Mutations in a minibinder against a bacterial DUF4326 domain-containing protein

Target sequence: MPERVQLSREKGWRMPANTVKVDRTNKRLGNPYNVGSVDPVTGRTITPELAVTLFKFLWAQTAFRPVFAPLLAEIRGKNLACWCKRGEPCHADVLLELANAEPDA

Starting binder, 75 residues: SKKEERLVKKLIKEFKKIFEKPKKEGEKLPSSEKDKLKELYDNKVYKMIEKIFKKLGFNEEQIFAIYMWLKFVFQ

In silico complex, binder last:
């Protein structure tokens, strides 16, 4: 079962095999929504929950399917690594769900 | 819809051009002027996205999400 992996800077830590790093250095799969920043259009401060909500909204849009579907195929069956602490909302959970969902019968 | 999918593909190509242009122009400018150029292009990009996606029925929060993603992908 593909799972979310927490990145670490600790000495000796290594990323597991079959794992893709999806932090903000990954411009295709990273989360564009900076927690703590203010949306200049709405005035809202982006919480972890809001960042994931916005990410889920975008990646669920059928209009964007041609852009996102190949990316989801690349990560299907792979672990996804990010800096988010265990138990915190993370866009990697959205990517795991979308990439590993069963096709419609 | 297929129309919406084709529109999104075209927009991504155009946005790539838009996001690359201020980088090229800004290379000749002093650092203080590079920020002004970037701000002008960010505003231009946002208005373009707002115009297009409002017609597709997206609200302001959804348009913000699209804008930030495009900005992130290309910058």
């Amino acid at each position: 079962m593909p799972e979310r992996v927490q990145l670490s800077r600790e000495k000796g830590w290594r990323m597991p095999a079959n794992t893709v790093k999806v932090d903000r250095t990954n411009k295709r799969l990273g989360n564009p929504y900076n927690v703590g920043s203010v949306d200049p259009v709405t005035g809202r401060t982006i919480t972890p929950e809001l960042a994931v909500t916005l990410f889920k909204f975008l990646w669920a849009q059928t209009a964007f399917r041609p852009v996102f579907a190949p990316l989801l195929a690349e990560i299907r069956g792979k672990n996804l690594a990010c800096w988010c602490k265990r138990g915190e909302p993370c866009h990697a959970d959205v990517l795991l769900e979308l990439a590993n969902a069963e096709p419609d019968a | 819809s297929k129309k919406e999918e084709r529109l999104v593909k075209k927009l991504i190509k155009e946005f790539k051009k838009i996001f690359e242009k201020p980088k090229k122009e800004g290379e000749k400018l002093p650092s203080s002027e590079k920020d002004k150029l970037k701000e002008l292009y960010d505003n231009k990009v946002y208005k373009m996205i707002e115009k297009i996606f409002k017609k597709l029925g997206f609200n302001e929060e959804q348009i913000f999400a699209i804008y930030m993603w495009l900005k992130f992908v290309f910058q």

The site included a largely nonpolar helical surface (target L54, F57, L58 and A63 to F68) and neighboring loops and strands, including target P32, Y33 and D39 to I46. The three-helix binder met it mainly through helix 3. All structures and outcomes here were computed, not measured. Each candidate was made from the incumbent, the best design so far, and compared with it. Residues belong to the binder unless marked as the target's.

Candidate 1. The mutations were E to Y at position 4, K to Y at 9, F to L at 58 and Q to F at 62. The calculation strongly disfavored them. In the loop before helix 3, F58 had rested against target F57 and Q61, whereas leucine only grazed the latter. F62 kept the contact with target F57, but A65 lost it, suggesting looser packing around that ring.

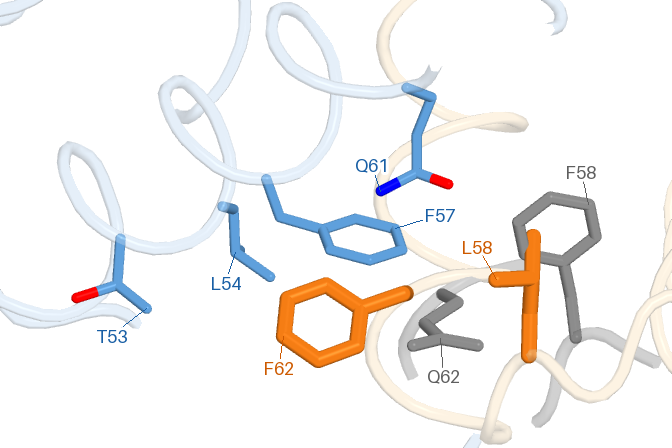
Q to F at 62 and F to L at 58 near target F57 and Q61, with old side chains gray, new ones orange and target residues blue. Throughout, dashed lines are the polar contacts of just the one model drawn; the discussion ignores those that don't recur across predictions.

Candidate 2. E became Q at position 5, K became L at 9, E became F at 39 and M became I at 68. Predicted binding improved, making this the incumbent. In helix 1, Q5 added a hydrogen bond to the target T62 backbone, and L9 offered a nonpolar partner to target P66. F39 brought new helix 2 packing against target P40 and V41, while I68 extended from target Y33 to target P32 and D39. Any of these could have helped.

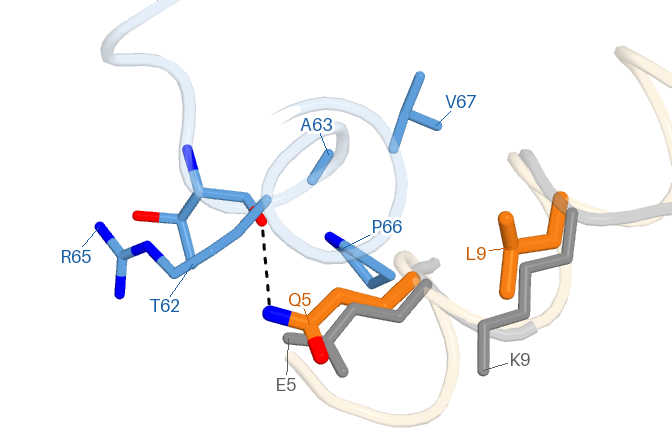
E to Q at 5 and K to L at 9 beside target T62, A63 and P66.

Candidate 3. With S to Y at position 1, L to I at 9, F to Y at 39 and Y to M at 67, predicted binding was reduced. Y1 reached target P66, but Y39 left target P40 and V41, and M67 lost the tyrosine's packing on target D39 and V41. Uncovering that target loop probably outweighed the gain.

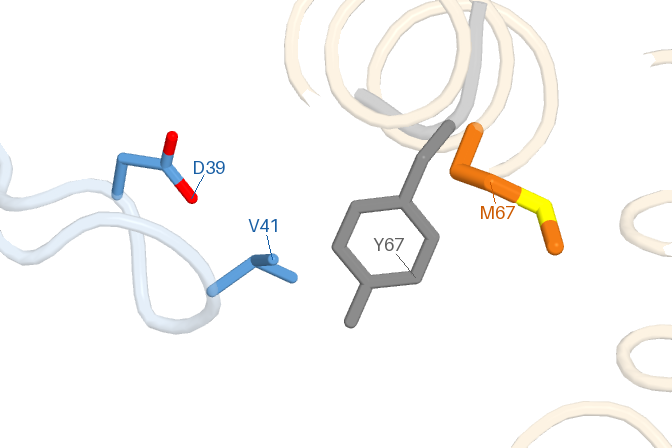
Y to M at 67 with target D39 and V41.

Candidate 4. This carried F to I at position 39, F to Y at 58, I to E at 68 and F to Y at 72. Predicted binding was essentially unchanged, and the incumbent stayed. Both tyrosines preserved the ring packing and added hydrogen bonds, Y58 to target Q61 and Y72 to the target R24 and N26 backbone. These may have offset I39 losing contact and E68 retaining only target Y33.

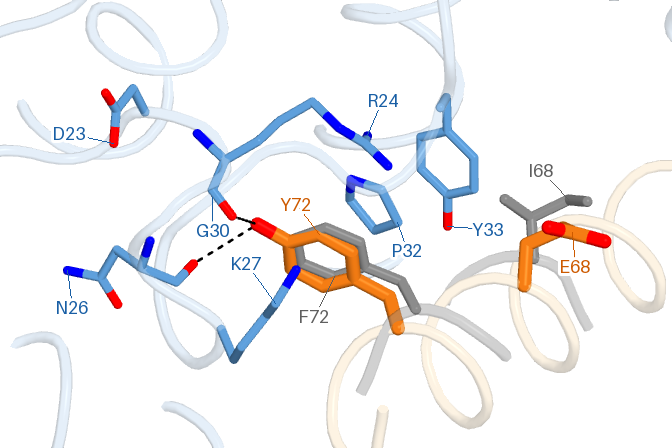
F to Y at 72 and I to E at 68 near target R24, N26, P32 and Y33.

Candidate 5. The mutations were E to F at position 4, F to Y at 39, F to A at 58 and F to L at 72. They were heavily disfavored, and the calculation could not place the binder reliably. Removing the rings that had covered target F57 (from 58) and target R24, K27, G30 and P32 (from 72) was a plausible cause.

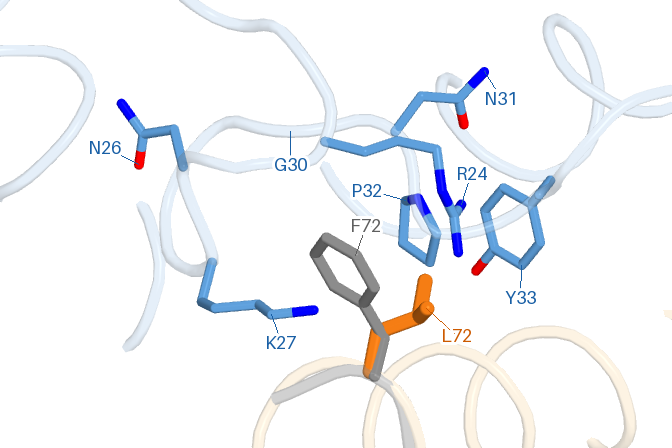
F to L at 72, overlaid on the incumbent's pose, near target R24, K27, G30 and P32.

Candidate 6. F became R at position 39, E became Q at 61, A became D at 65 and I became V at 66. Predicted binding fell sharply. A65 had nestled against target Y33, L54 and F57; aspartate hydrogen-bonded to target Y33 but lost that packing, as might be expected of a charge in a nonpolar recess. R39 made no lasting contact, although Q61 gained a hydrogen bond to target D39.

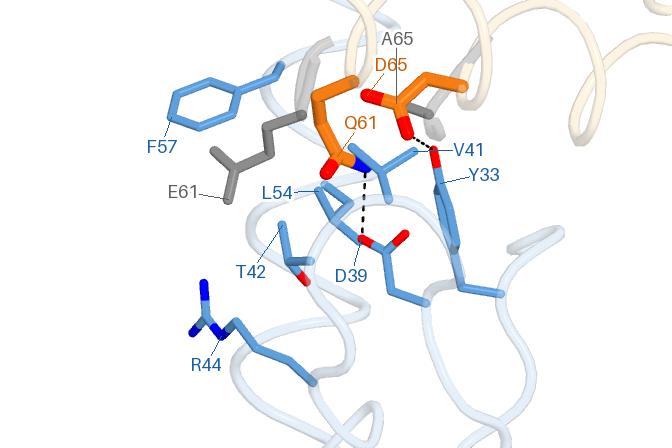
E to Q at 61 and A to D at 65 among target Y33, D39, L54 and F57.

Candidate 7. E to K at position 4, D to L at 42 and Q to E at 62 left predicted binding about level, and none was kept. K4 and L42 settled more closely against target A63 and V41, respectively, while N43 lost target V41. Glutamate at 62 lay against target F57 as glutamine had.

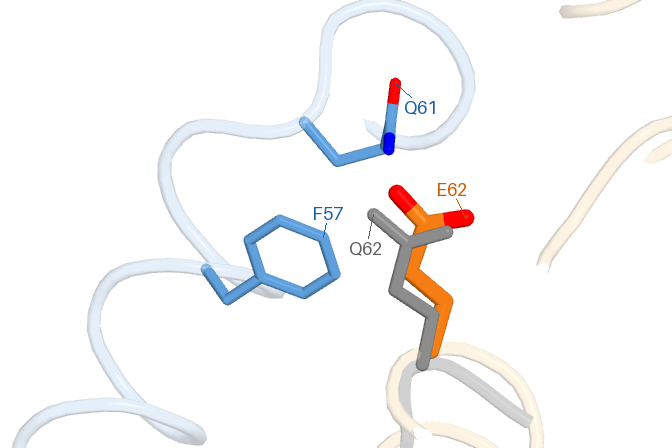
Q to E at 62 beside target F57 and Q61.

Candidate 8. The mutations were P to L at position 22, K to R at 38, D to L at 42 and E to K at 60. The calculation favored this set, which became the incumbent. The contacts did not explain why: L42 merely brushed target V41, and the other new residues had no stable target partner. Replacing proline may have steadied helix 1.

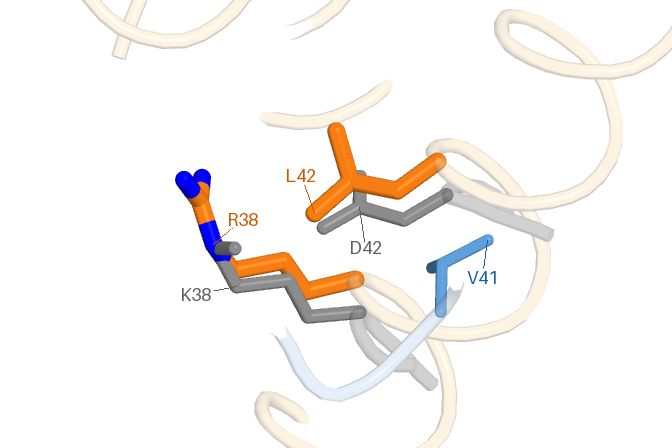
D to L at 42 and K to R at 38 with target V41.

Candidate 9. After I to A at position 12, F to L at 39, E to N at 61 and I to Q at 66, predicted binding was greatly reduced, with no dependable placement. The mutations removed the acid paired with target R44 and the isoleucines that had met target V67 (from 12) and F64 (from 66). Their separate costs were unresolved.

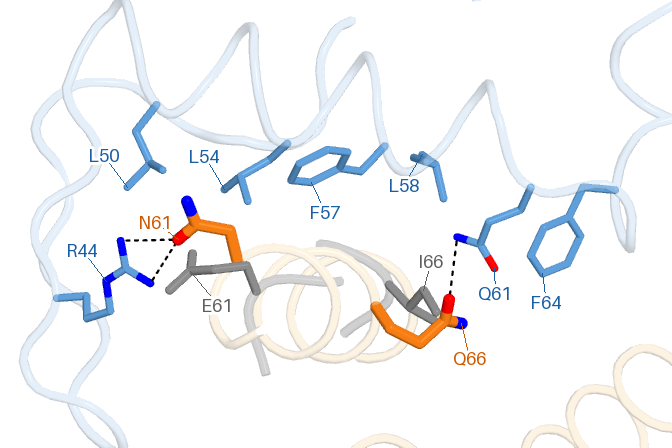
E to N at 61 and I to Q at 66 near target R44, L54 and F64.

Candidate 10. E became K at position 4, G became L at 26 and N became K at 43. Predicted binding improved, and all were carried forward. K4 and K43 turned glancing contacts into packing on target A63 and V41, respectively, presumably through lysine's long hydrocarbon stem. I12 gained target F64, while L26 stayed outside the interface. K4 had also appeared in the neutral candidate 7, so its own contribution was uncertain.

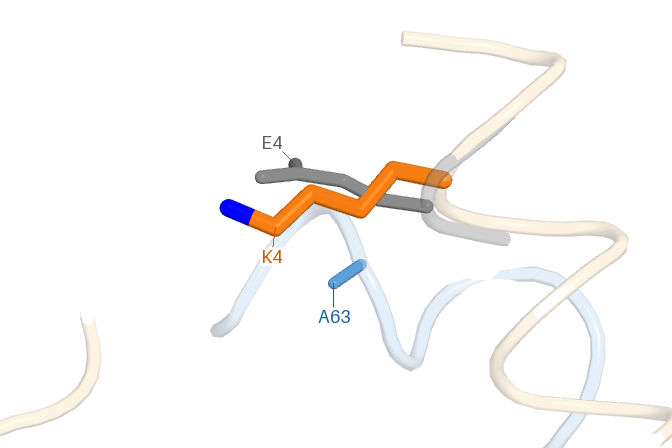
E to K at 4 beside target A63.

Candidate 11. This carried K to L at position 4, F to R at 58, E to R at 61 and V to L at 73. It was strongly disfavored by the calculation. E61 had formed a salt bridge with target R44, and arginine put a like charge there instead, probably causing repulsion. R58 also gave up target F57. Contacts at 4 and 73 were preserved.

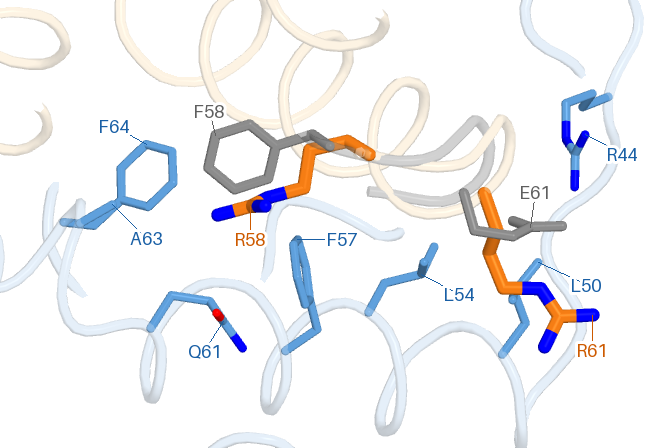
E to R at 61 and F to R at 58 near target R44, F57 and Q61.

Candidate 12. The mutations were L to N at position 9, F to Y at 53, Y to P at 67 and V to E at 73. Predicted binding dropped steeply, and no trustworthy complex emerged. Y67 had hydrogen-bonded to target D39 and leaned on target T42. Proline could not supply that bond and, lacking a backbone NH, may have distorted helix 3.

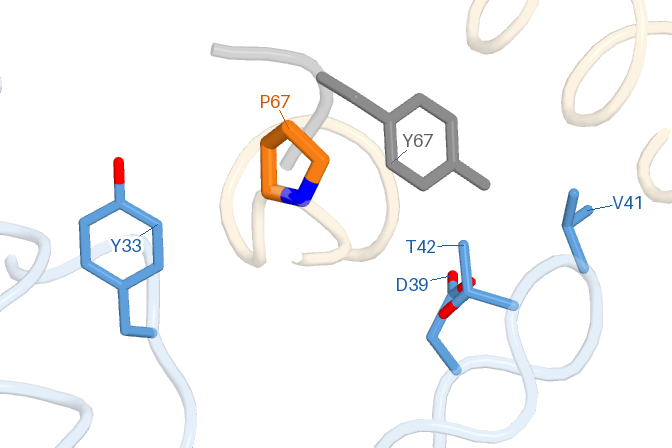
Y to P at 67, overlaid on the incumbent's pose, near target D39 and T42.

Candidate 13. K to H at position 4, E to D at 61 and A to D at 65 reduced predicted binding. D61 preserved the salt bridge with target R44, while H4 loosened from target A63. D65 lay against target L54 and L58, but it, F58 and Q62 all lost target F57. Aspartate again seemed ill suited to this recess.

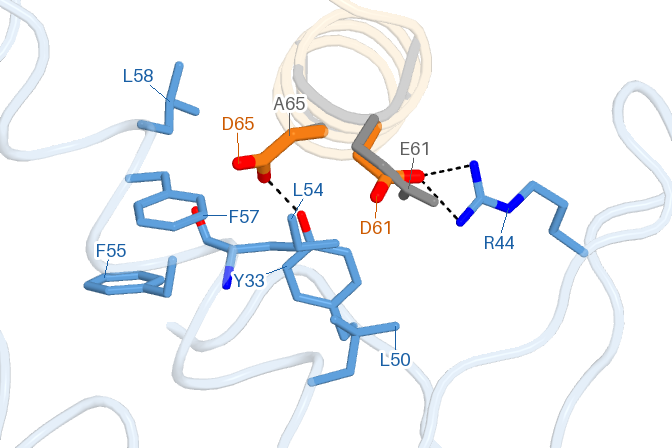
A to D at 65 and E to D at 61 among target Y33, R44, L54, F57 and L58.

Candidate 14. F became L at position 58, Q became F at 62, A became Q at 65 and F became A at 72. The calculation disfavored this by a wide margin and found no convincing arrangement. Glutamine may have crowded the space between target Y33, L54 and F57, while alanine lacked the ring that had covered target P32.

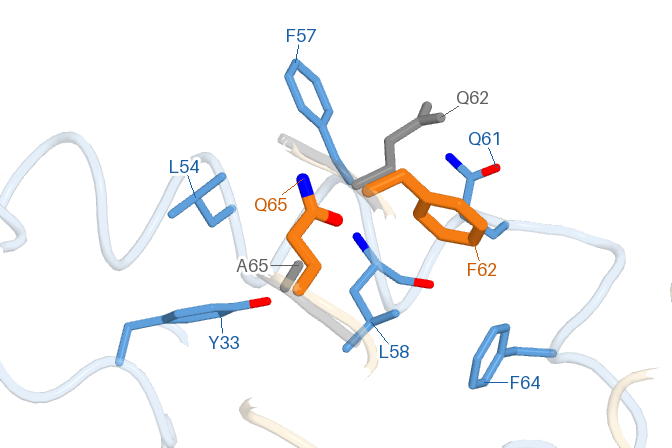
A to Q at 65 and Q to F at 62 near target Y33, L54 and F57.

Candidate 15. With L to V at position 42, I to Y at 66 and V to H at 73, predicted binding was much reduced. Each new residue gained something: V42 packed against target V41, Y66 reached target L58, and H73 hydrogen-bonded to the target K27 backbone. However, K4, I12 and F58 lost target A63, F64 and F57, respectively, suggesting that the bulky tyrosine displaced its neighbors.

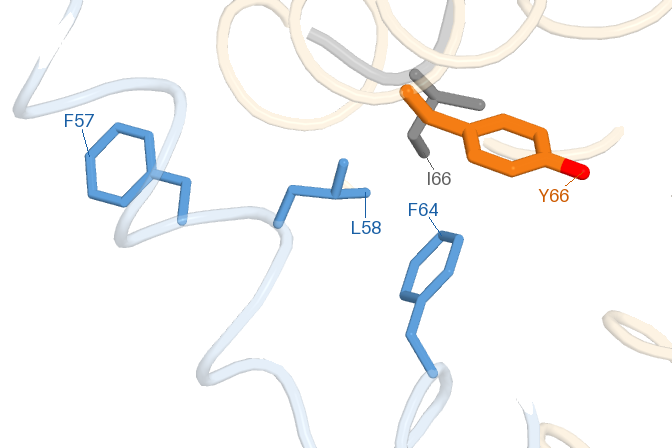
I to Y at 66 among target F57, L58 and F64.

Candidate 16. The mutations were I to F at position 12, F to I at 58, F to Y at 64 and W to Y at 69. They were strongly disfavored. W69 had spanned target P32, L58, F64, V67 and F68; the smaller tyrosine lost target F64 and V67. I58 and A65 both left target F57. Y64 kept its predecessor's partners, so the likelier cause was thinner packing elsewhere.

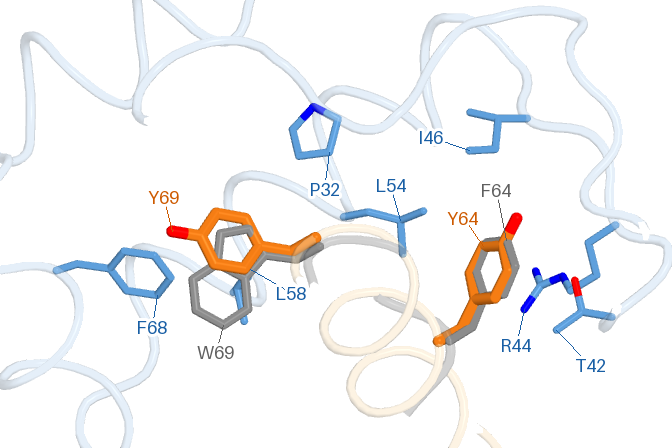
W to Y at 69 and F to Y at 64 among target P32, I46, L54, L58 and F68.

Candidate 17. L became I at position 9, F became W at 58 and F became Y at 64. Predicted binding was reduced. I9 retained target P66, but W58 traded target F57 for target A63 and F64. Binder F64 had packed against target T42, R44, I46 and L54, whereas tyrosine here only skimmed target D39 and I46. Either change in packing could have been costly.

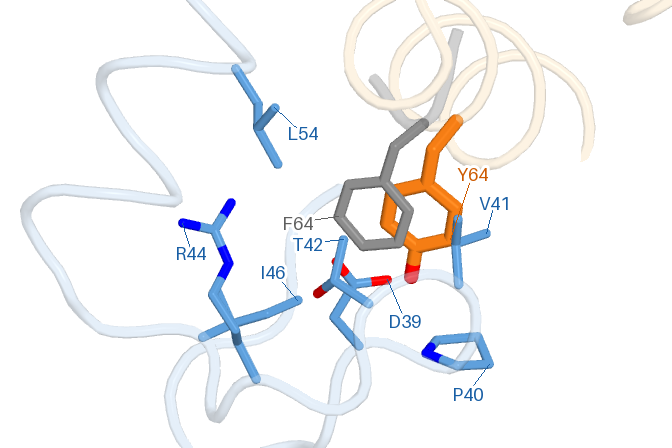
F to Y at 64 near target D39, T42, R44, I46 and L54.

The best design was candidate 10, which combined the mutations of candidates 2, 8 and 10. Its predicted binding was greatly improved over the start, with a confidently modelled interface.

Final sequence: SKKKQRLVLKLIKEFKKIFEKLKKELEKLPSSEKDKLRFLYLKKVYKMIEKIFKKLGFNKEQIFAIYIWLKFVFQ

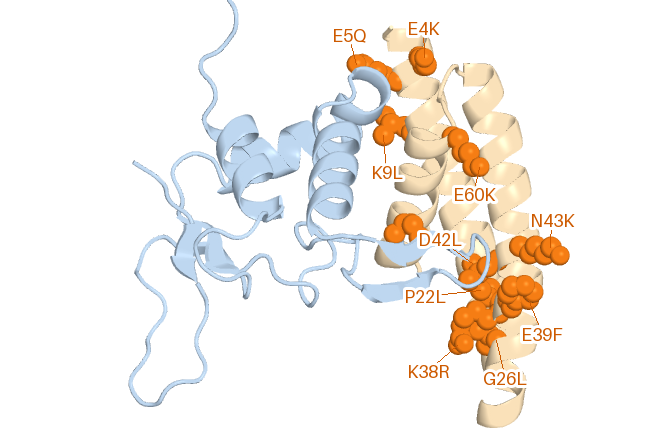
The final complex, with the target pale blue, the binder pale orange and side chains that differ from the start as orange spheres.

Since mutations always came in groups, the preference at each position was an inference. The predictions favored keeping helix 3's nonpolar face: F64 against target I46 and L54, a small A65 beside target Y33 and F57, I66 against target F64, and the broad W69 ring between target P32 and F68. Phenylalanine, or possibly tyrosine, suited 58 against target F57 and 72 against target P32. Around this core they favored E61 opposite target R44 and Y67 bonded to target D39.

At the edges, the favored designs gained Q5 against the target T62 backbone, L9 on target P66, I68 near target P32, and F39 and lysine stems at 4 and 43 for added packing. The predictions argued against nonaromatic residues at 58 or 72, a smaller ring at 69, larger polar residues at 65, replacing I66, a positive charge at 61 and proline within helix 3.